The target is ESAT-6-like protein.

Target sequence: MEGILKVTPEKLTEGASNFGNSGKTVSSLTSEMMTTVKNLSTVWEGEASSAYVNKFSQLQDDIERMNRMIQEHVTDLNDMARTYQEAENANTQESGGLQGDVIQ

Starting binder sequence: DDDDDDDSDRRRIRRIRRRLKRLAGRQISLVEEIKIGLKKEYDKKKKDGDDDDDAEKIEKVLKKLDKLTNKLKNQ

Folding the sequences together gives this model.
């Protein structure tokens, strides 16, 4: 299985966008879980529930940090794709130079 | 030359994806532990027989956690 053959700039950009959305979705679900767990404080008292809330909060912090790393990489990939696209446009414009009528 | 550096972004993305999946898995495991504790609290509230509002609130939280866990597993 060779991944080298089929990767295009468009598929990398789409993959990066899907990756970024996954990071945001996981972060959002974790935050919603935290809110839900905090609602227990009125009916589940004691050290056990407090320990779980603290552990959950630490995991949420890790997930948010990971999501920031993901968004930075997505931004980098989009910048690279844009640079590639601008080079392609300049190359086409240099060779064409006309009103965009190209098929013969 | 390019072979060594060309794949570094793809390897980094795969590494980050694996880390995210591991963190999400740890979150799911912690929720399962919470559900066990909540079920014990539910049984205590039900055994005492007087606190239907608290028992209902626990049930709502259990249901919500199941829904969120299922969504997280699909990521």

All structures and changes in binding described here are computed predictions, not measurements.

The first variant puts histidine in place of Arg10 and tyrosine in place of Ile13, on the binder's first helix. The pair is predicted to be harmless, and the starting design remains the parent. Either residue at position 10 only grazes the target's Val7. Tyr13 keeps the isoleucine's contact with target Phe19 but loses Leu77, which suggests that the latter is dispensable.

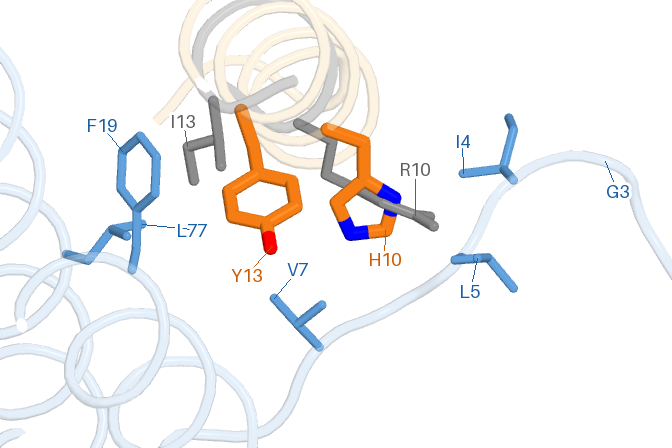
Histidine in place of Arg10 and tyrosine in place of Ile13 near target Val7, Phe19 and Leu77, with old side chains gray, new ones orange and target residues blue. Only one of the repeated predictions is pictured each time, with dashes for its possible hydrogen bonds; some don't hold up in repeat predictions, and the text doesn't count them.

With asparagine in place of Glu33 and aspartate in place of Leu38, the binder underperforms badly in silico. In the parent, Glu33 rests on target Tyr52 and Leu38 on Leu40 and Trp44; the variant cannot be placed reliably on the target. A charge facing that hydrophobic patch is a plausible cause, although the two substitutions are not separated.

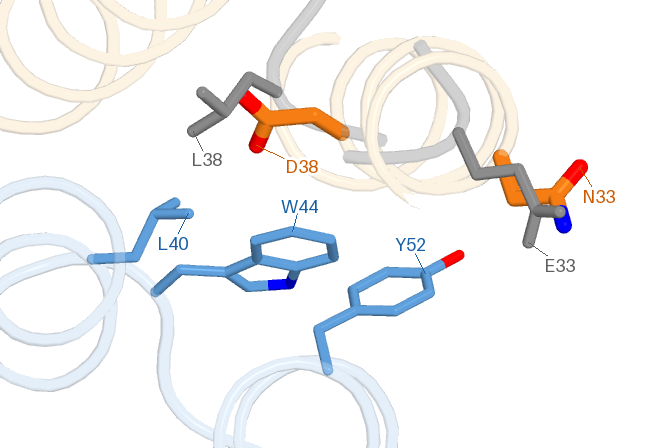
Asparagine in place of Glu33 and aspartate in place of Leu38, with target Leu40, Trp44 and Tyr52.

Serine in place of Ile16, together with aspartate in place of Leu20, gives a poorer predicted binder. The original pair covers target Phe19, Ser22, Val26, Met66, Ile70 and His73. Ser16 offers only a hydrogen bond to His73, Asp20 reaches only Met66, and binder Ile34 loses target Phe56. Short polar side chains appear to be poor cover for this largely nonpolar surface.

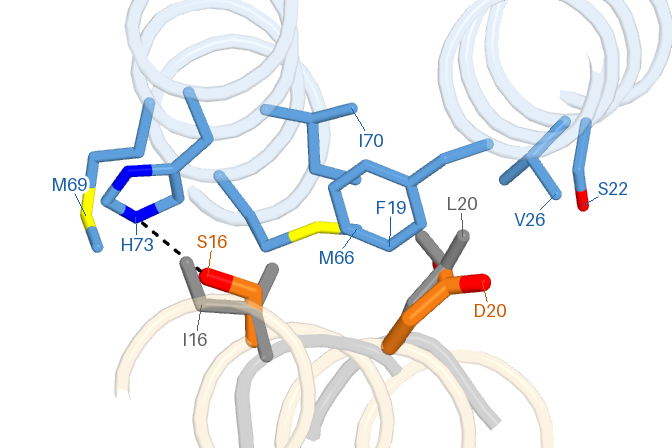
Serine in place of Ile16 and aspartate in place of Leu20, with target Phe19, Val26, Met66, Ile70 and His73.

Glutamate in place of Asp9 and asparagine in place of Gln27 are together predicted to be harmless, and neither is kept. The longer Glu9 hydrogen-bonds to target His73, which binder Ile13 now also touches. Asn27 keeps target Leu59 but trades Met33 and Phe56 for a hydrogen bond to Thr30. The gains may simply offset the lost packing.

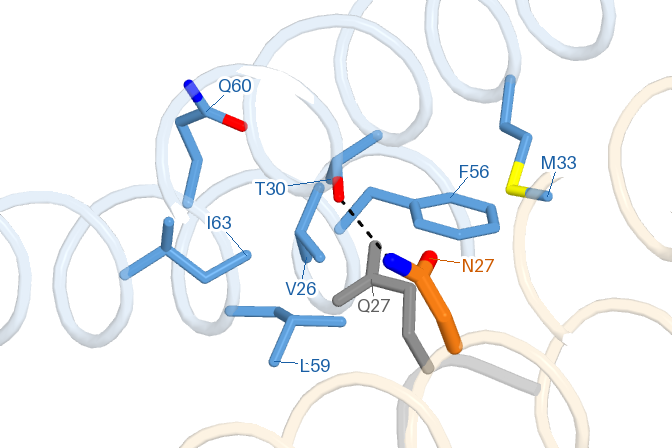
Asparagine in place of Gln27, with target Thr30, Met33, Phe56 and Leu59.

Tryptophan in place of Leu72, on the binder's second helix, is predicted to be very harmful. The leucine sits against target Val26, Leu29 and Met33, and the variant has no dependable binding mode. The indole ring is probably too bulky for this site.

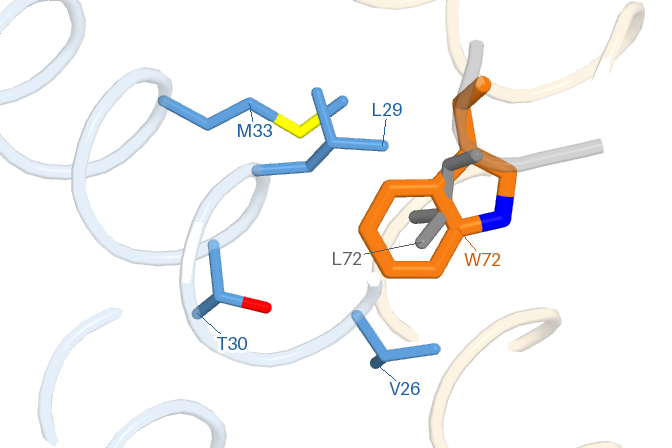
Tryptophan in place of Leu72, with target Val26, Leu29 and Met33.

Aspartate in place of Glu41, on the first helix, yields a much poorer predicted binder. Glu41 lies against target Trp44, and after shortening no reliable complex emerges. Aspartate offers less aliphatic surface to the ring and is less favorable in helices, though the one contact hardly explains so large an effect.

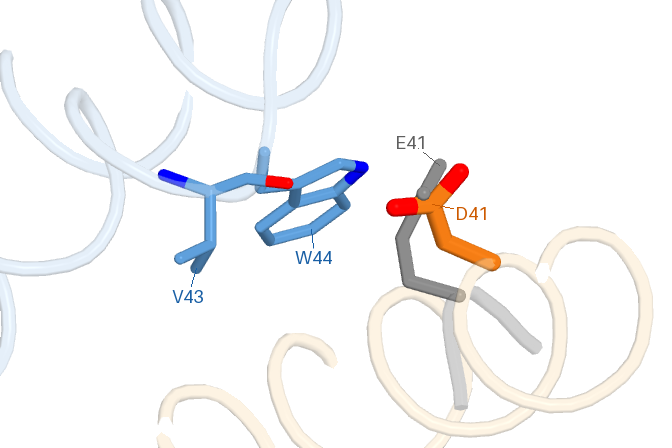
Aspartate in place of Glu41, with target Val43 and Trp44.

A variant with alanine in place of Ile34 outperforms the starting design in silico and becomes the parent. Ile34 touches target Trp44, Tyr52 and Phe56, whereas alanine retains only Tyr52. Binder Gln27 also loses Phe56, but Glu33 gains a backbone hydrogen bond to Tyr52. A small, helix-favoring residue may let the binder settle more comfortably against these aromatic rings.

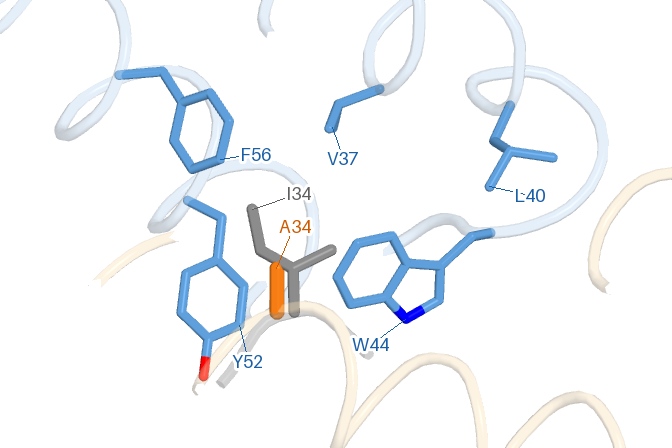
Alanine in place of Ile34, with target Trp44, Tyr52 and Phe56.

Phenylalanine in place of Leu20, with asparagine in place of Leu38, is predicted to be strongly harmful. Phe20 holds target Val26 and Met66 but loses Ser22 and Ile70, while Asn38 leaves Leu40 and only brushes Trp44. Binder Ile58 picks up Trp44, but Gln27, Val31 and Asp54 each shed a contact. Both polar replacements of Leu38 thus accompany large predicted losses, though neither is tested alone.

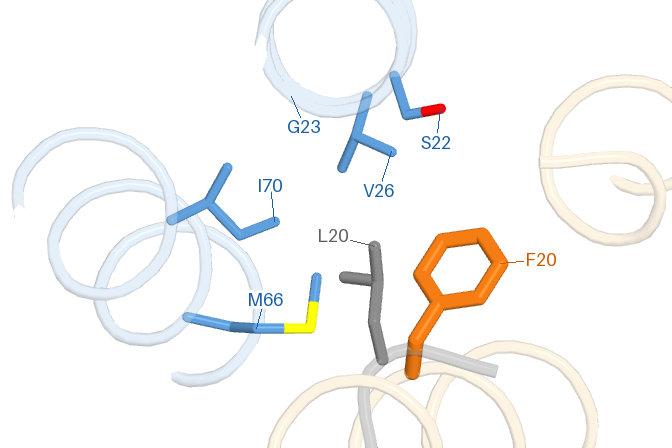
Phenylalanine in place of Leu20, with target Ser22, Val26, Met66 and Ile70.

Lysine in place of Arg19 and glutamate in place of Gln27 make a better predicted binder, and both are carried forward. Lys19 lies on target Met66 as the arginine does. Glu27 keeps the glutamine's packing on target Thr30, Met33 and Leu59 and adds a hydrogen bond to Thr30. That bond could contribute, but the lysine's share is unknown.

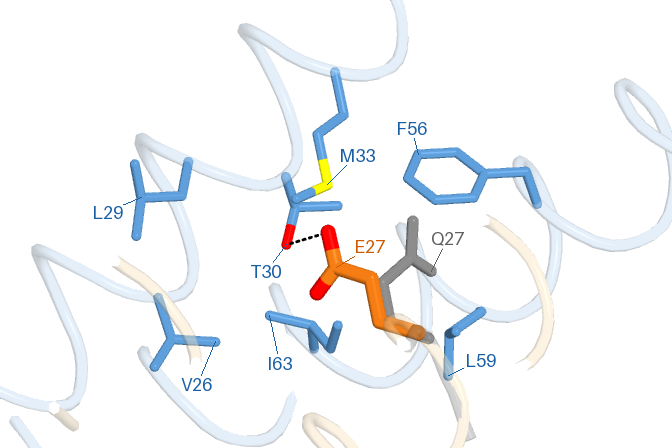
Glutamate in place of Gln27, with target Thr30, Met33 and Leu59.

The variant with leucine in place of both Ile58 and Val61 underperforms severely in silico. In the parent's second helix, Ile58 meets target Val43, and Val61 meets Thr36 and Leu40. The variant's position on the target is uncertain. Since leucine is also hydrophobic, shape or size is the likelier problem, at either site.

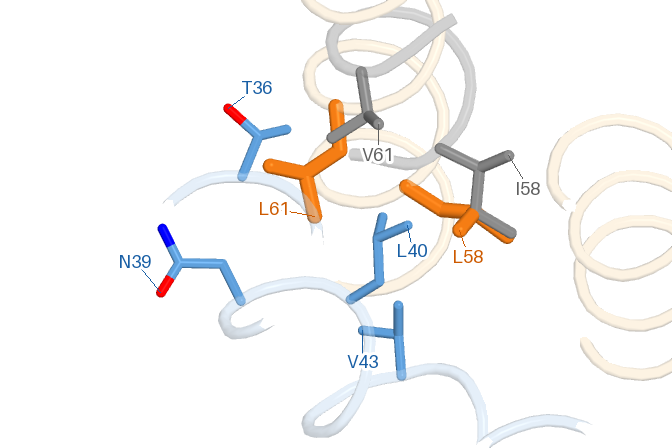
Leucine in place of Ile58 and Val61, with target Thr36, Leu40 and Val43.

Glutamate in place of Asp9, now alone, is predicted to be harmless and is not retained. Asp9 skims target His73, Leu77 and Met80, while Glu9 reaches far enough to pack on Met80. This edge of the interface seems indifferent to the length of the acid.

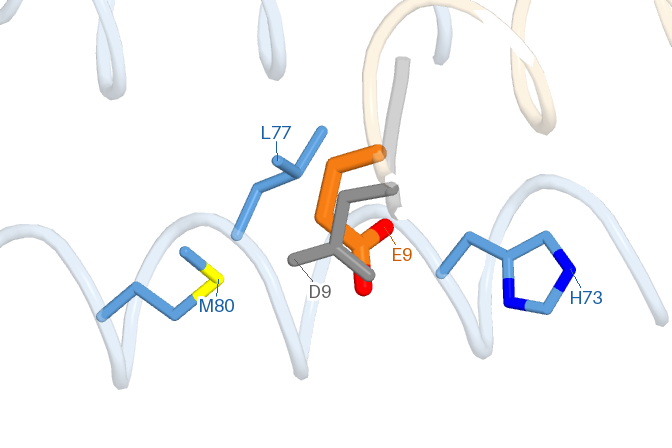
Glutamate in place of Asp9, with target His73, Leu77 and Met80.

With glutamate in place of Lys57, the design is a far poorer predicted binder. The lysine only grazes target Leu40 and Val43, and the glutamate makes no lasting contact. Binder Ile16 gains target His73, while Leu23 loses Leu59. These shifts do not explain the drop; reversing the charge may disturb the binder's own acid-rich surroundings.

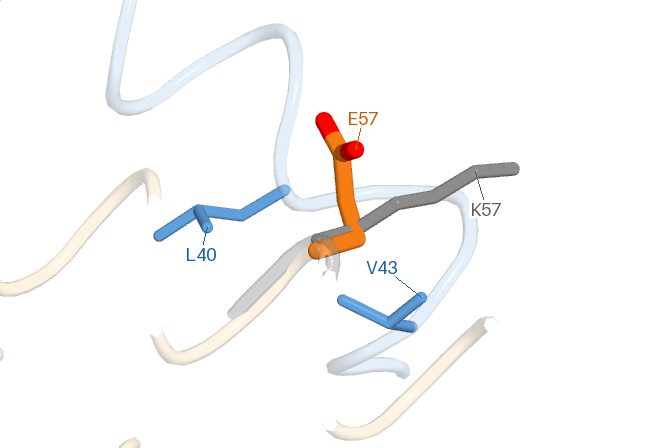
Glutamate in place of Lys57, with target Leu40 and Val43.

Asparagine in place of Glu27, combined with proline in place of Gly37, is predicted to be very harmful. Asn27 preserves the hydrogen bond to target Thr30 but loses Met33. Pro37 presses on target Trp44 and Tyr52, where glycine scarcely reaches Trp44, and binder Gln75 loses target Val26. Asn27 is tolerated in an earlier variant, so suspicion falls on proline, which tends to kink helices.

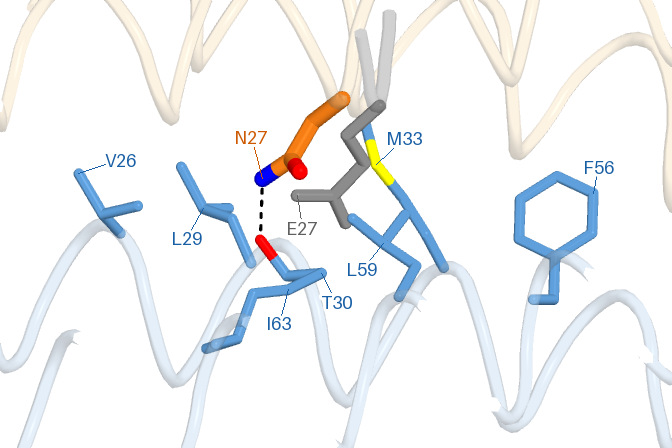
Asparagine in place of Glu27, with target Thr30, Met33 and Leu59.

A binder with leucine in place of Ile16 and aspartate in place of Gly37 outperforms the parent in silico and replaces it. Leu16 keeps target Phe19 and Met66 and exchanges Ile70 for His73, while Asp37 lightly touches Trp44 and Ala48. Binder Leu20 gains target Phe19, and Leu23 loses Leu59. Each new residue is more helix-compatible than the old, so either could help by steadying the first helix.

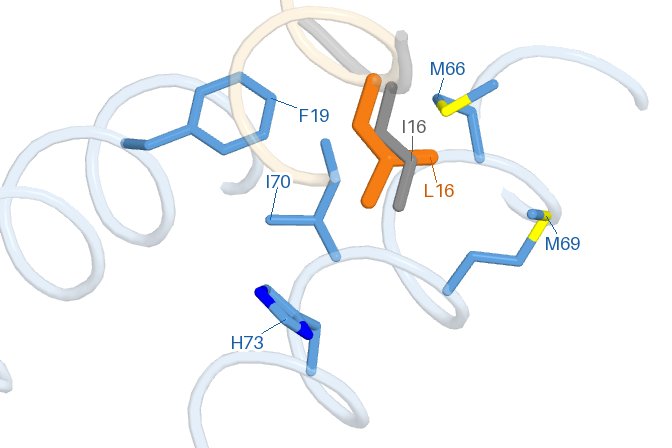
Leucine in place of Ile16, with target Phe19, Met66, Ile70 and His73.

Glutamine in place of Asp54 and valine in place of Leu65 give a poorer predicted binder. Gln54 keeps the contact with target Val43, but Val65 shifts from Thr36 to Met33. Binder Glu27 and Leu72 both lose Met33 and Leu20 loses Phe19, although Asp37 gains packing on Trp44. The shorter, branched valine may unsettle the fit around Met33, but it is not tested separately.

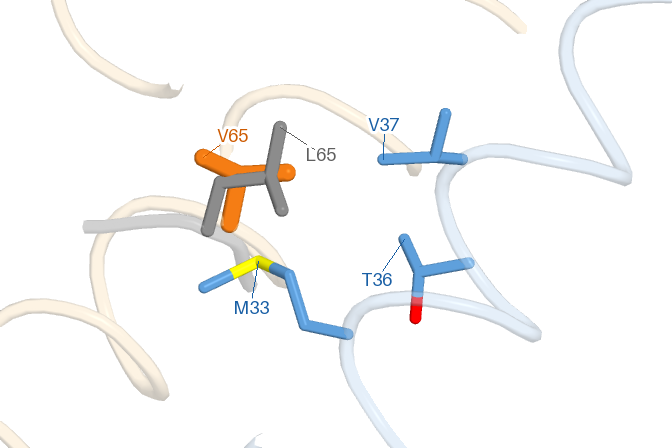
Valine in place of Leu65, with target Met33, Thr36 and Val37.

Arginine in place of Lys57, alongside alanine in place of Val61, is predicted to be harmless, and the parent stands. Arg57 exchanges packing on target Val43 for hydrogen bonds to Thr42 and the Asn39 backbone. Ala61 keeps target Leu40 but loses Thr36, and binder Leu20 slips off Phe19. The new bonds may compensate, and position 57 keeps its positive charge.

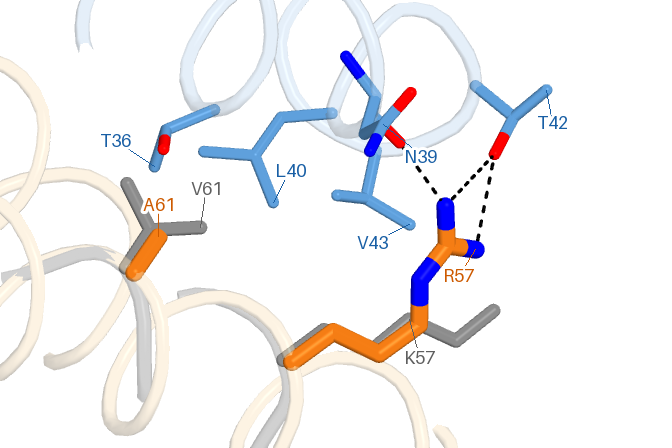
Arginine in place of Lys57 and alanine in place of Val61, with target Thr36, Asn39, Leu40, Thr42 and Val43.

Glutamine in place of Ile13 and arginine in place of Lys19 are together predicted to be helpful, and both are kept. Ile13 touches target Ala16, His73 and Leu77; Gln13 instead packs on Phe19 and His73 and hydrogen-bonds to the histidine. The restored Arg19 still lies on target Met66, and binder Leu16 gains Met69. An amide plausibly suits the polar histidine ring, though the arginine may also contribute.

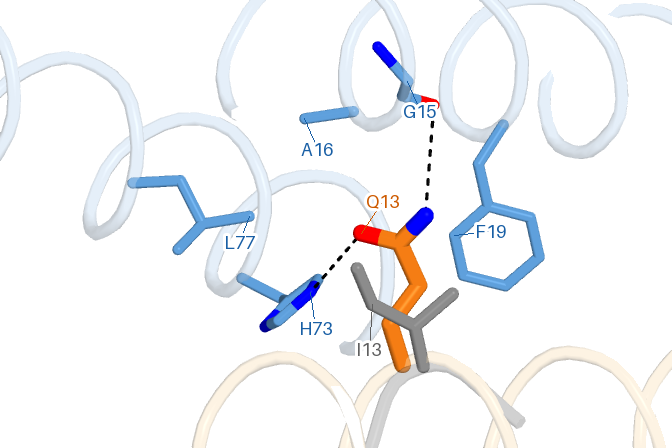
Glutamine in place of Ile13, with target Ala16, Phe19, His73 and Leu77.

This variant is the best overall and a far better predicted binder than the starting design, from which it differs by Gln13, Leu16, Glu27, Ala34 and Asp37. In its confidently modelled complex, Asp37 hydrogen-bonds to target Tyr52, while Glu27 packs on Thr30 without the earlier hydrogen bond.

Final binder sequence: DDDDDDDSDRRRQRRLRRRLKRLAGREISLVEEAKIDLKKEYDKKKKDGDDDDDAEKIEKVLKKLDKLTNKLKNQ

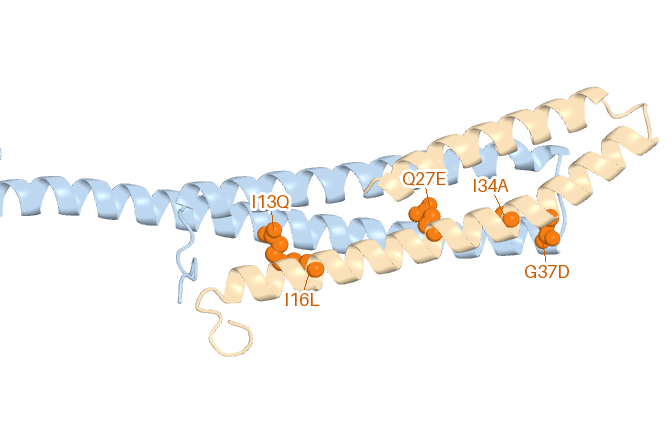
The final complex, with the target pale blue, the binder pale orange and side chains that differ from the start as orange spheres.

Against this target, the predictions favor two helices presenting medium-sized aliphatic side chains. On the binder's first helix, leucines at 16, 20 and 23 cover the surface around target Phe19, Val26 and Met66, Leu30 meets Tyr52 and Phe56, and Leu38 and the full-length Glu41 lie on Trp44. On the second, Ile58, Val61, Leu65, Leu68 and Leu72 follow the target from Val43 to Val26. Binder position 34 does better with alanine than isoleucine, and position 57 appears to prefer a positive charge. Polar residues fit where they have partners: Gln13 at target His73, Glu27 at Thr30, Asp37 at Tyr52 and Lys64 in a salt bridge with Glu32.

The predictions disfavor tryptophan at binder position 72, aspartate at 41 and glutamate at 57. On evidence from paired substitutions only, they also argue against short polar residues at 16, 20 and 38, phenylalanine at 20, proline at 37, leucines at 58 and 61, and valine at 65.